Designing a minibinder for a Ruminococcus HD domain-containing protein

A methionine, flanked by small alanines on a helix, marks the binding site on this target, an HD domain-containing protein from Ruminococcus. All structures and binding changes here are computed, and none is confirmed by measurement.

Target sequence: MASMSQLTMAMVTLYSGDPKRIQHFMKVYAFAKMIAEEEQLGAKQREIVEAAALVHDIGIHAAEKKYRSAAGEYQEIEGPPIARAMLMALDFSPALINRVCDMVAHHHSYDKIDEVDLQILIEADFMVNAYEDGLPKRNIKSFRDKIFRTETGIHYLNELFALEN

Starting binder sequence: VPFEDLSPEEKKARFREIAEMVLAPFGEDEENEEIYDHMVEVAADADTQGDLAFILVMYYRALAGDADAEEEIAEFRERKRRQ

Predicted structure:
């Protein structure tokens, strides 16, 4: 049976020796899971958010090798087929696989956020990136004001970085 | 049937099914066919669904010209031999 534990183990194994990447997707997973629960998403959509958070960067190595860059547009090209193969091998449902792959294809496309599951992924990913990349508060506030929409995500971001309204 | 109970041939068949559905668009290049055949043989060594997933990802990277994918596969097979 497919599970987040199996998916986590597969992702950790895939990125063996790369603690930066492993810690990144584990942190994104934790934030995305908590936001989805607090925003009261149904069980199926929570599962989609959780899986998407774990695999969202699955295209990084392929993008780096193929384009010598892990820029978002290259990740959005390379990630979906890899995510589909991973999730199929682990026997996730077709509905989850299709939605997760679509989310991976758009997780850096902030002008076309179609549903709350992708919104949560983008918010969780940003919170982690903002800390890891050492973004200035001014840049964090700007992204919050332009892109964040969930009450929970806004609250977490404000607390993490001591932001003012 | 649990993945660990599949025969080597059933594991190869599962690899083929997924690769052809998702990754086959890389064409019919003779080099790609050699990579495919190699990875199919490696799939017989998978103990878990996670192993199969790993091999599929390395196949995709190898198709994209990532020479490190073959090294990753060689290391995977060495680990399985030592178990």
């Amino acid at each position: 049976m497919a599970s987040m534990s199996q998916l986590t183990m597969a992702m950790v194994t895939l990125y063996s020796g790369d603690p930066k990447r492993i810690q990144h997707f584990m942190k994104v997973y934790a934030f995305a899971k908590m936001i989805a629960e607090e925003e009261q998403l149904g069980a199926k959509q929570r599962e989609i958010v959780e899986a998407a958070a774990l695999v969202h960067d699955i295209g990084i190595h392929a993008a780096e090798k193929k384009y010598r860059s892990a820029a978002g547009e290259y990740q959005e090209i390379e990630g979906p087929p890899i995510a589909r193969a991973m999730l199929m091998a682990l026997d996730f449902s077709p509905a989850l696989i299709n939605r997760v792959c679509d989310m991976v294809a758009h997780h850096h496309s902030y002008d076309k956020i179609d549903e709350v599951d992708l919104q949560i992924l983008i918010e969780a990913d940003f919170m982690v990136n903002a800390y890891e990349d050492g973004l200035p508060k001014r840049n964090i506030k700007s992204f919050r004001d332009k892109i964040f929409r969930t009450e929970t995500g806004i609250h977490y971001l404000n607390e993490l970085f001591a932001l003012e309204n | 049937v649990p993945f660990e109970d599949l025969s080597p041939e059933e594991k190869k068949a599962r690899f083929r099914e997924i690769a052809e559905m998702v990754l086959a668009p890389f064409g019919e290049d003779e080099e790609n066919e050699e990579i495919y055949d190699h990875m199919v043989e490696v799939a017989a060594d998978a103990d878990t669904q996670g192993d199969l997933a790993f091999i599929l990802v390395m196949y995709y990277r190898a198709l994209a010209g990532d020479a490190d994918a073959e090294e990753e596969i060689a290391e995977f097979r060495e680990r399985k031999r030592r178990q």

That methionine is Met88. The binder meets the site mainly through its first and third helices. Every mutation is in the binder, and each variant is built on and compared with the current lead, initially the starting design.

Would I regret ordering isoleucine in place of Val22 with leucine in place of Gln49? Prediction: probably, as modelled binding gets much worse. Position 22 trades target Arg84 and Met88 for Ala85. Leu49 still touches target Leu90 but cannot make glutamine's hydrogen bonds to Gln6 and Asp91. Either mutation could be responsible.

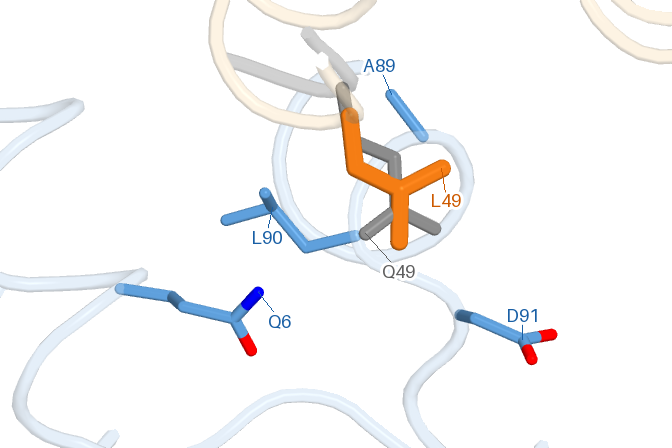
Leucine (orange) in place of Gln49 (gray), with target Gln6, Leu90 and Asp91 in blue. Throughout, dashed lines are the polar contacts of just the one model drawn; the discussion ignores those that don't recur across predictions.

How does tyrosine in place of Met21 affect complex formation? Prediction: it is strongly favored. Methionine touches only target Met88, whereas the broad ring spans Pro81, Arg84 and Met88, plausibly burying more nonpolar surface. The binder shifts, bringing its Phe26 against target Ala62 and Lys65. This variant becomes the current lead.

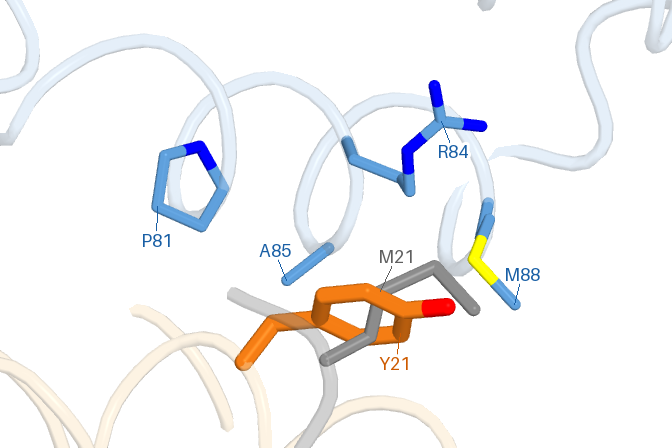
Tyrosine in place of Met21, near target Pro81, Arg84 and Met88.

Does isoleucine in place of Arg14, with alanine in place of Val22, weaken the interaction? Prediction: yes, it weakens. Position 14 loses its hydrogen bond to the target's Met88 backbone. Ala22 settles against target Arg84 and Ala85, but the binder moves and Tyr21 leaves target Pro81.

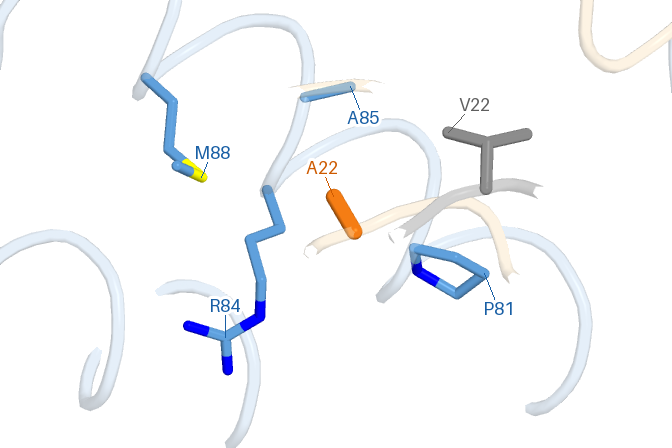
Alanine in place of Val22, near target Arg84 and Ala85.

Is the interaction likely to be reinforced by lysine in place of both Pro25 and Arg61? Prediction: no, it is likely badly undermined. Lys61 keeps arginine's contacts with target Thr13 and Leu14. Unlike the loosely placed proline, Lys25 forms a salt bridge with target Glu78, but it also nears the positive Lys66. Repulsion and the loss of binder Phe26's packing may outweigh the gain.

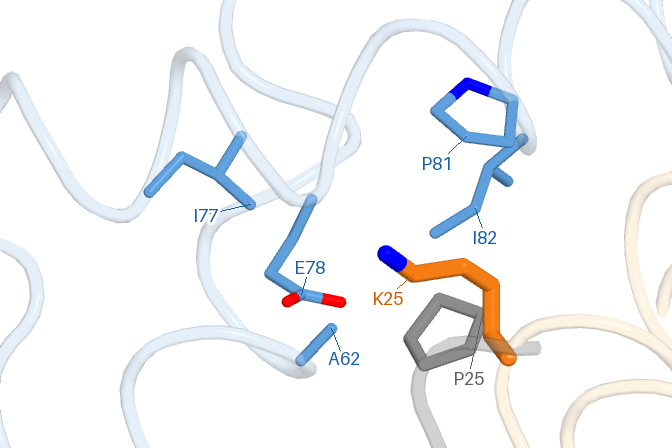
Lysine in place of Pro25, near target Glu78 and Pro81.

Is the variant with phenylalanine in place of Tyr21 and tyrosine in place of Met58 worse than the current lead? Prediction: yes, far worse. Phe21 keeps tyrosine's partners, and Tyr58 firms up a marginal contact with target Thr13. Binder Tyr60 loses some packing, but the contacts do not readily explain so large a drop.

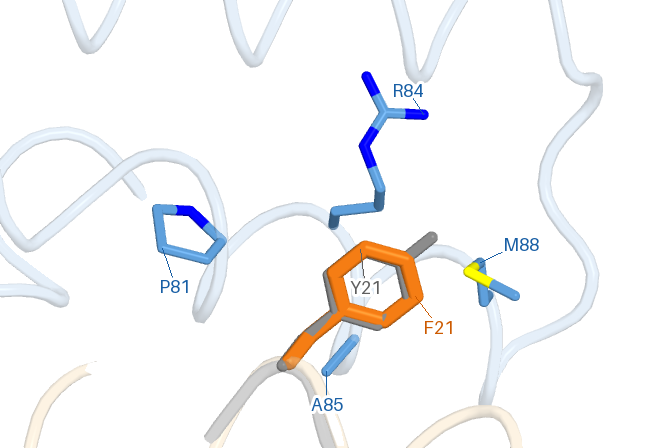
Phenylalanine in place of Tyr21, near target Pro81, Arg84 and Met88.

Is alanine in place of Val57 an improvement over the current lead? Prediction: no, a step backward. Valine, on the third helix, covers target Ala10, Thr13 and Leu14. Alanine reaches only Leu14, probably leaving this patch underfilled.

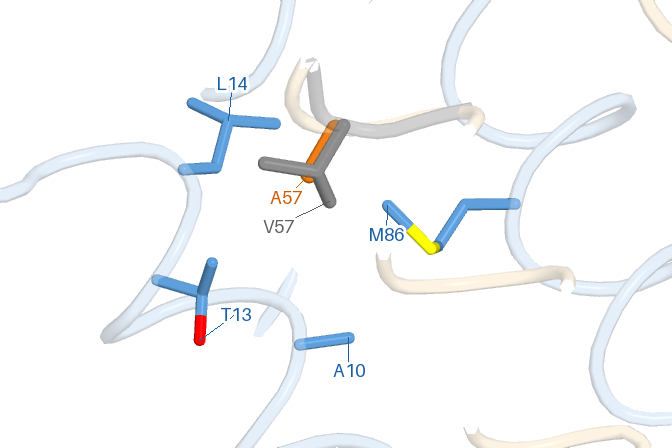
Alanine in place of Val57, near target Ala10, Thr13 and Leu14.

Would I regret ordering aspartate in place of Ile18 with leucine in place of Phe26? Prediction: probably, as expected binding falls sharply. Isoleucine rests on target Ala85, Met88 and Ala89, a nonpolar surface that the charged aspartate only grazes. Leu26 loses the ring's hold on target Ala62 and Lys65, and the binder shifts. Both losses may matter.

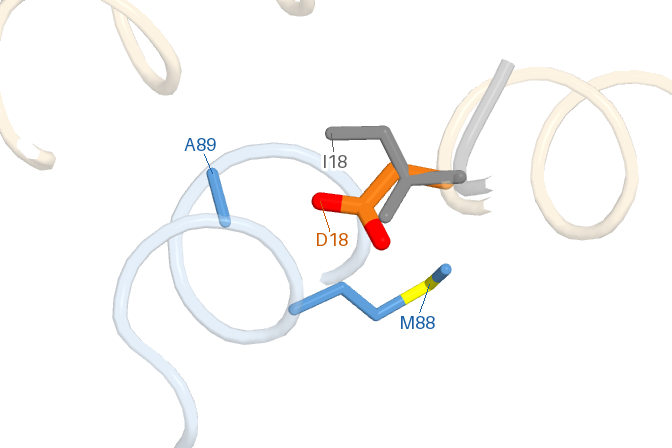
Aspartate in place of Ile18, near target Met88 and Ala89.

What happens to complex formation with tyrosine in place of Phe26 and phenylalanine in place of Leu63? Prediction: it is strongly disfavored. Tyr26 keeps target Lys65 but loses Ala62, while position 63, previously only brushing Lys65, gains a backbone hydrogen bond to it. Binder Leu56 and Tyr60 lose contacts too, so the added bulk may disturb nearby packing.

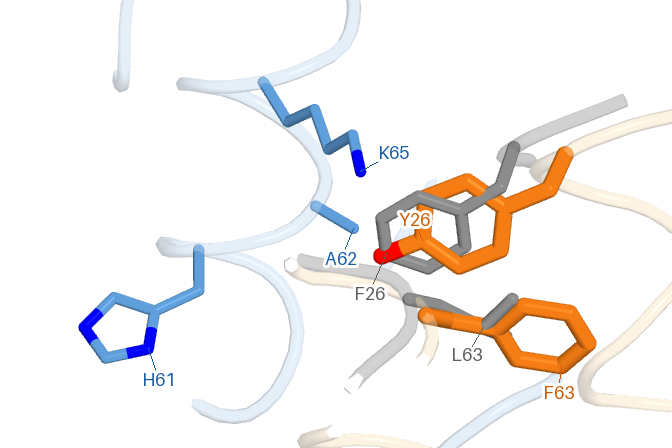
Tyrosine in place of Phe26 and phenylalanine in place of Leu63, near target His61, Ala62 and Lys65.

Does alanine in place of Ile18 weaken the interaction? Prediction: yes, greatly. The small side chain keeps target Ala85 but loses Met88 and Ala89, and binder Arg14's hydrogen bond to Met88 goes too. This single mutation suggests that the patch needs nonpolar bulk.

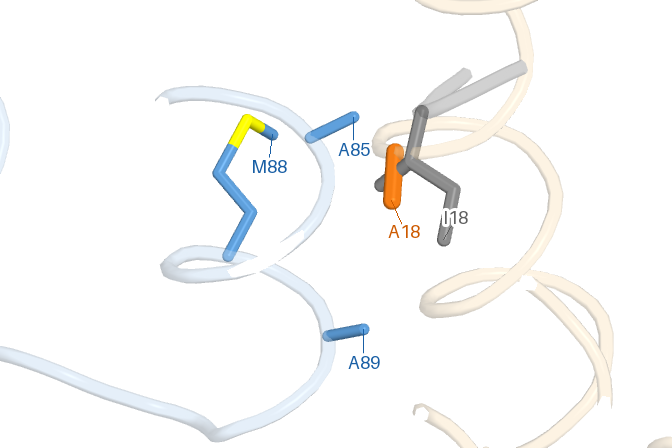
Alanine in place of Ile18, near target Ala85, Met88 and Ala89.

Is the interaction likely to be reinforced by asparagine in place of Tyr21 with methionine in place of Gly50? Prediction: no, it is likely severely undermined. Met50 reaches target Gln6, Met9 and Ala10, well beyond glycine's range. But the short, polar Asn21 holds none of the ring's contacts, and the binder shifts. The missing ring is a plausible cause, though not isolated here.

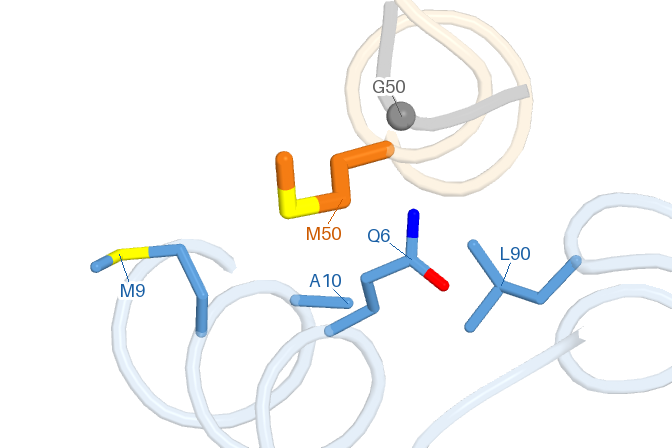
Methionine in place of Gly50, near target Gln6, Met9 and Ala10.

Is the variant with leucine in place of Arg14 worse than the current lead? Prediction: yes, much worse. Like isoleucine earlier, leucine cannot donate the side-chain hydrogen bond to the target's Met88 backbone and finds no lasting partner. The binder again moves, suggesting that arginine anchors the first helix.

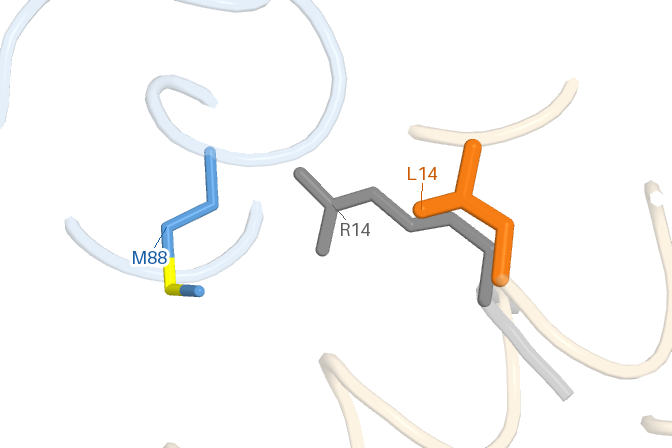
Leucine in place of Arg14, near target Met88.

Is valine in place of Pro25, with lysine in place of Gln49, an improvement over the current lead? Prediction: yes, an improvement. Val25 turns proline's glancing contacts into packing on target Pro81 and Ile82, plus a backbone hydrogen bond to Lys66. Lys49 gives up glutamine's hydrogen bond to target Asp91 but stays against it, touches Leu90 and bonds to the Met1 backbone. Their shares cannot be separated, and both pass into the new lead.

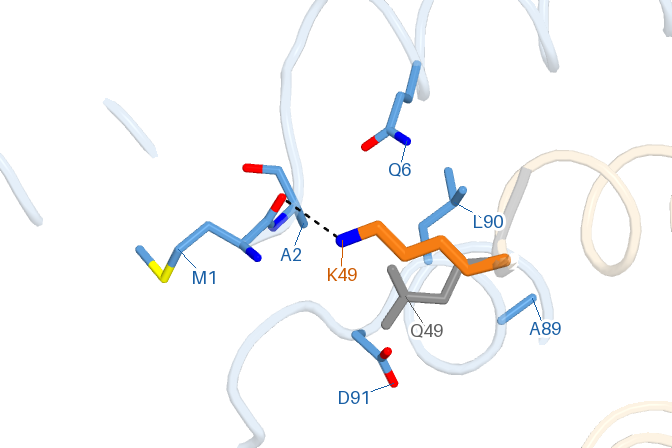
Lysine in place of Gln49, near target Met1, Leu90 and Asp91.

On this lead, would I regret ordering alanine in place of Ile18? Prediction: probably, as modelled binding gets worse. The drop is smaller than before, but target Met88 and Ala89 again lose their partner, and binder Arg14 its hydrogen bond.

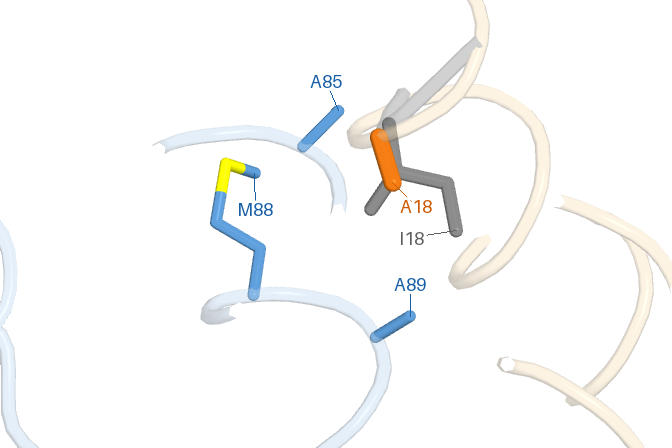
Alanine in place of Ile18, beside target Ala85, Met88 and Ala89.

How does isoleucine in place of Tyr60 affect complex formation? Prediction: it is essentially unaffected. Tyrosine touches target Leu14, Ile58, His61, Ala62 and Ile82, with hydrogen bonds to the Ile58 and Ala62 backbones. Isoleucine keeps only Leu14, while binder Phe26 picks up His61. The contacts do not explain this tolerance, and the lead keeps tyrosine.

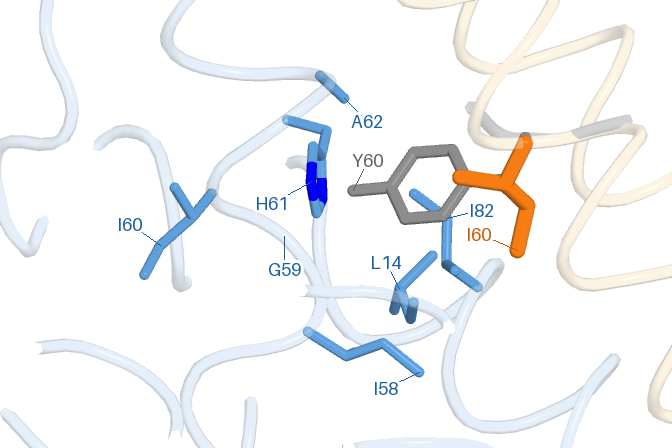
Isoleucine in place of Tyr60, near target Leu14, Ile58, His61 and Ala62.

Does serine in place of Phe26, with glutamine in place of Val57, weaken the interaction? Prediction: yes, it weakens. The binder shifts, and Ser26 trades target Ala62 and Lys65 for Pro81. Gln57 leaves target Ala10 and Thr13, reaching Met86 and hydrogen bonding to the Ile82 backbone. These new contacts apparently fail to replace the lost nonpolar packing.

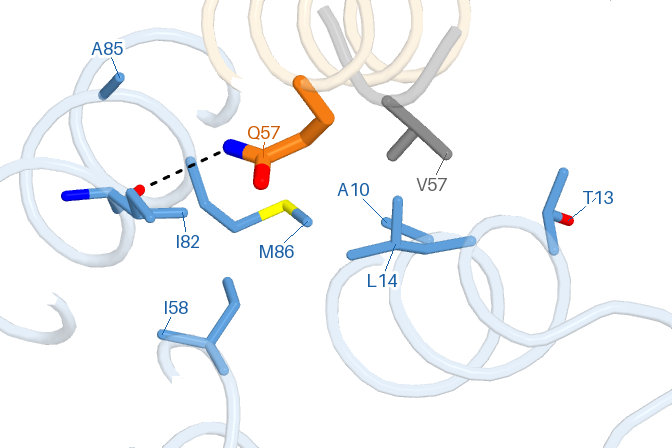
Glutamine in place of Val57, near target Ala10, Thr13, Ile82 and Met86.

Is the interaction likely to be reinforced by glutamate in place of Lys49? Prediction: no, it is likely undermined. Lysine's contacts with target Met1, Leu90 and Asp91 disappear, and a negative charge now sits near Asp91, probably repelling it. Binder Arg14 also loses its hydrogen bond to target Met88.

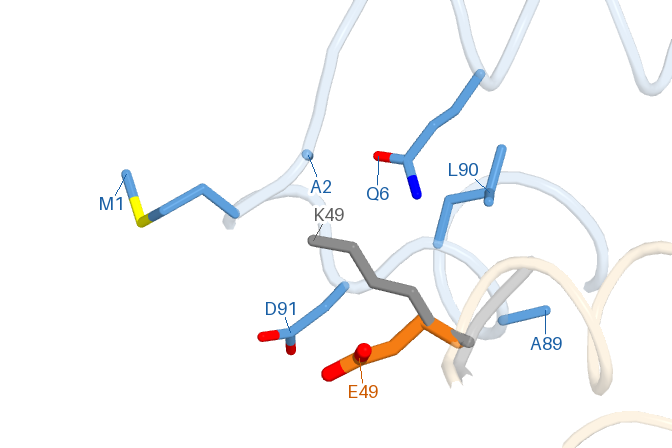
Glutamate in place of Lys49, near target Met1, Leu90 and Asp91.

The best design overall carries Tyr21, Val25 and Lys49. It is predicted to bind far better than the start, with a confidently modelled interface.

Final binder sequence: VPFEDLSPEEKKARFREIAEYVLAVFGEDEENEEIYDHMVEVAADADTKGDLAFILVMYYRALAGDADAEEEIAEFRERKRRQ

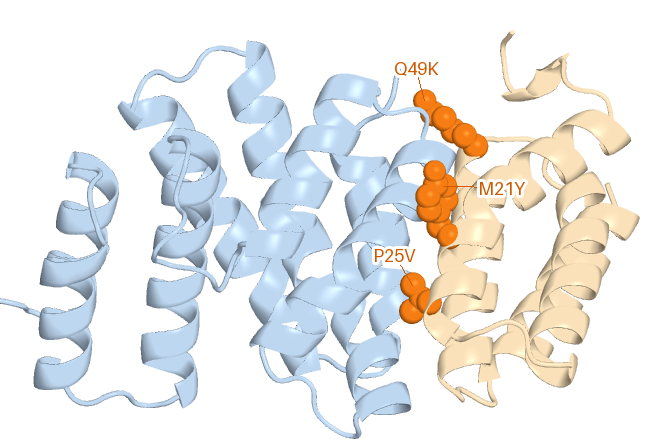
The final complex, target pale blue and binder pale orange, with side chains that differ from the start as orange spheres.

The predictions favor a binder that surrounds the target's Met88: arginine at 14 to hydrogen bond to its backbone and pair with Asp91, a bulky nonpolar isoleucine at 18, and tyrosine at 21 reaching across to Pro81 and Arg84. They also favor valine at 57 over alanine against target Ala10, Thr13 and Leu14, and lysine at 49 over glutamate beside Asp91. Valine at 25 and phenylalanine at 26 appear to suit the neighboring target surface, though both positions change only in paired mutations. Position 60 tolerates isoleucine despite tyrosine's broad reach. The predictions argue against shrinking side chains at 18 or 57, replacing Arg14 with a nonpolar residue, and placing like charges beside target Asp91 or, less certainly, Lys66.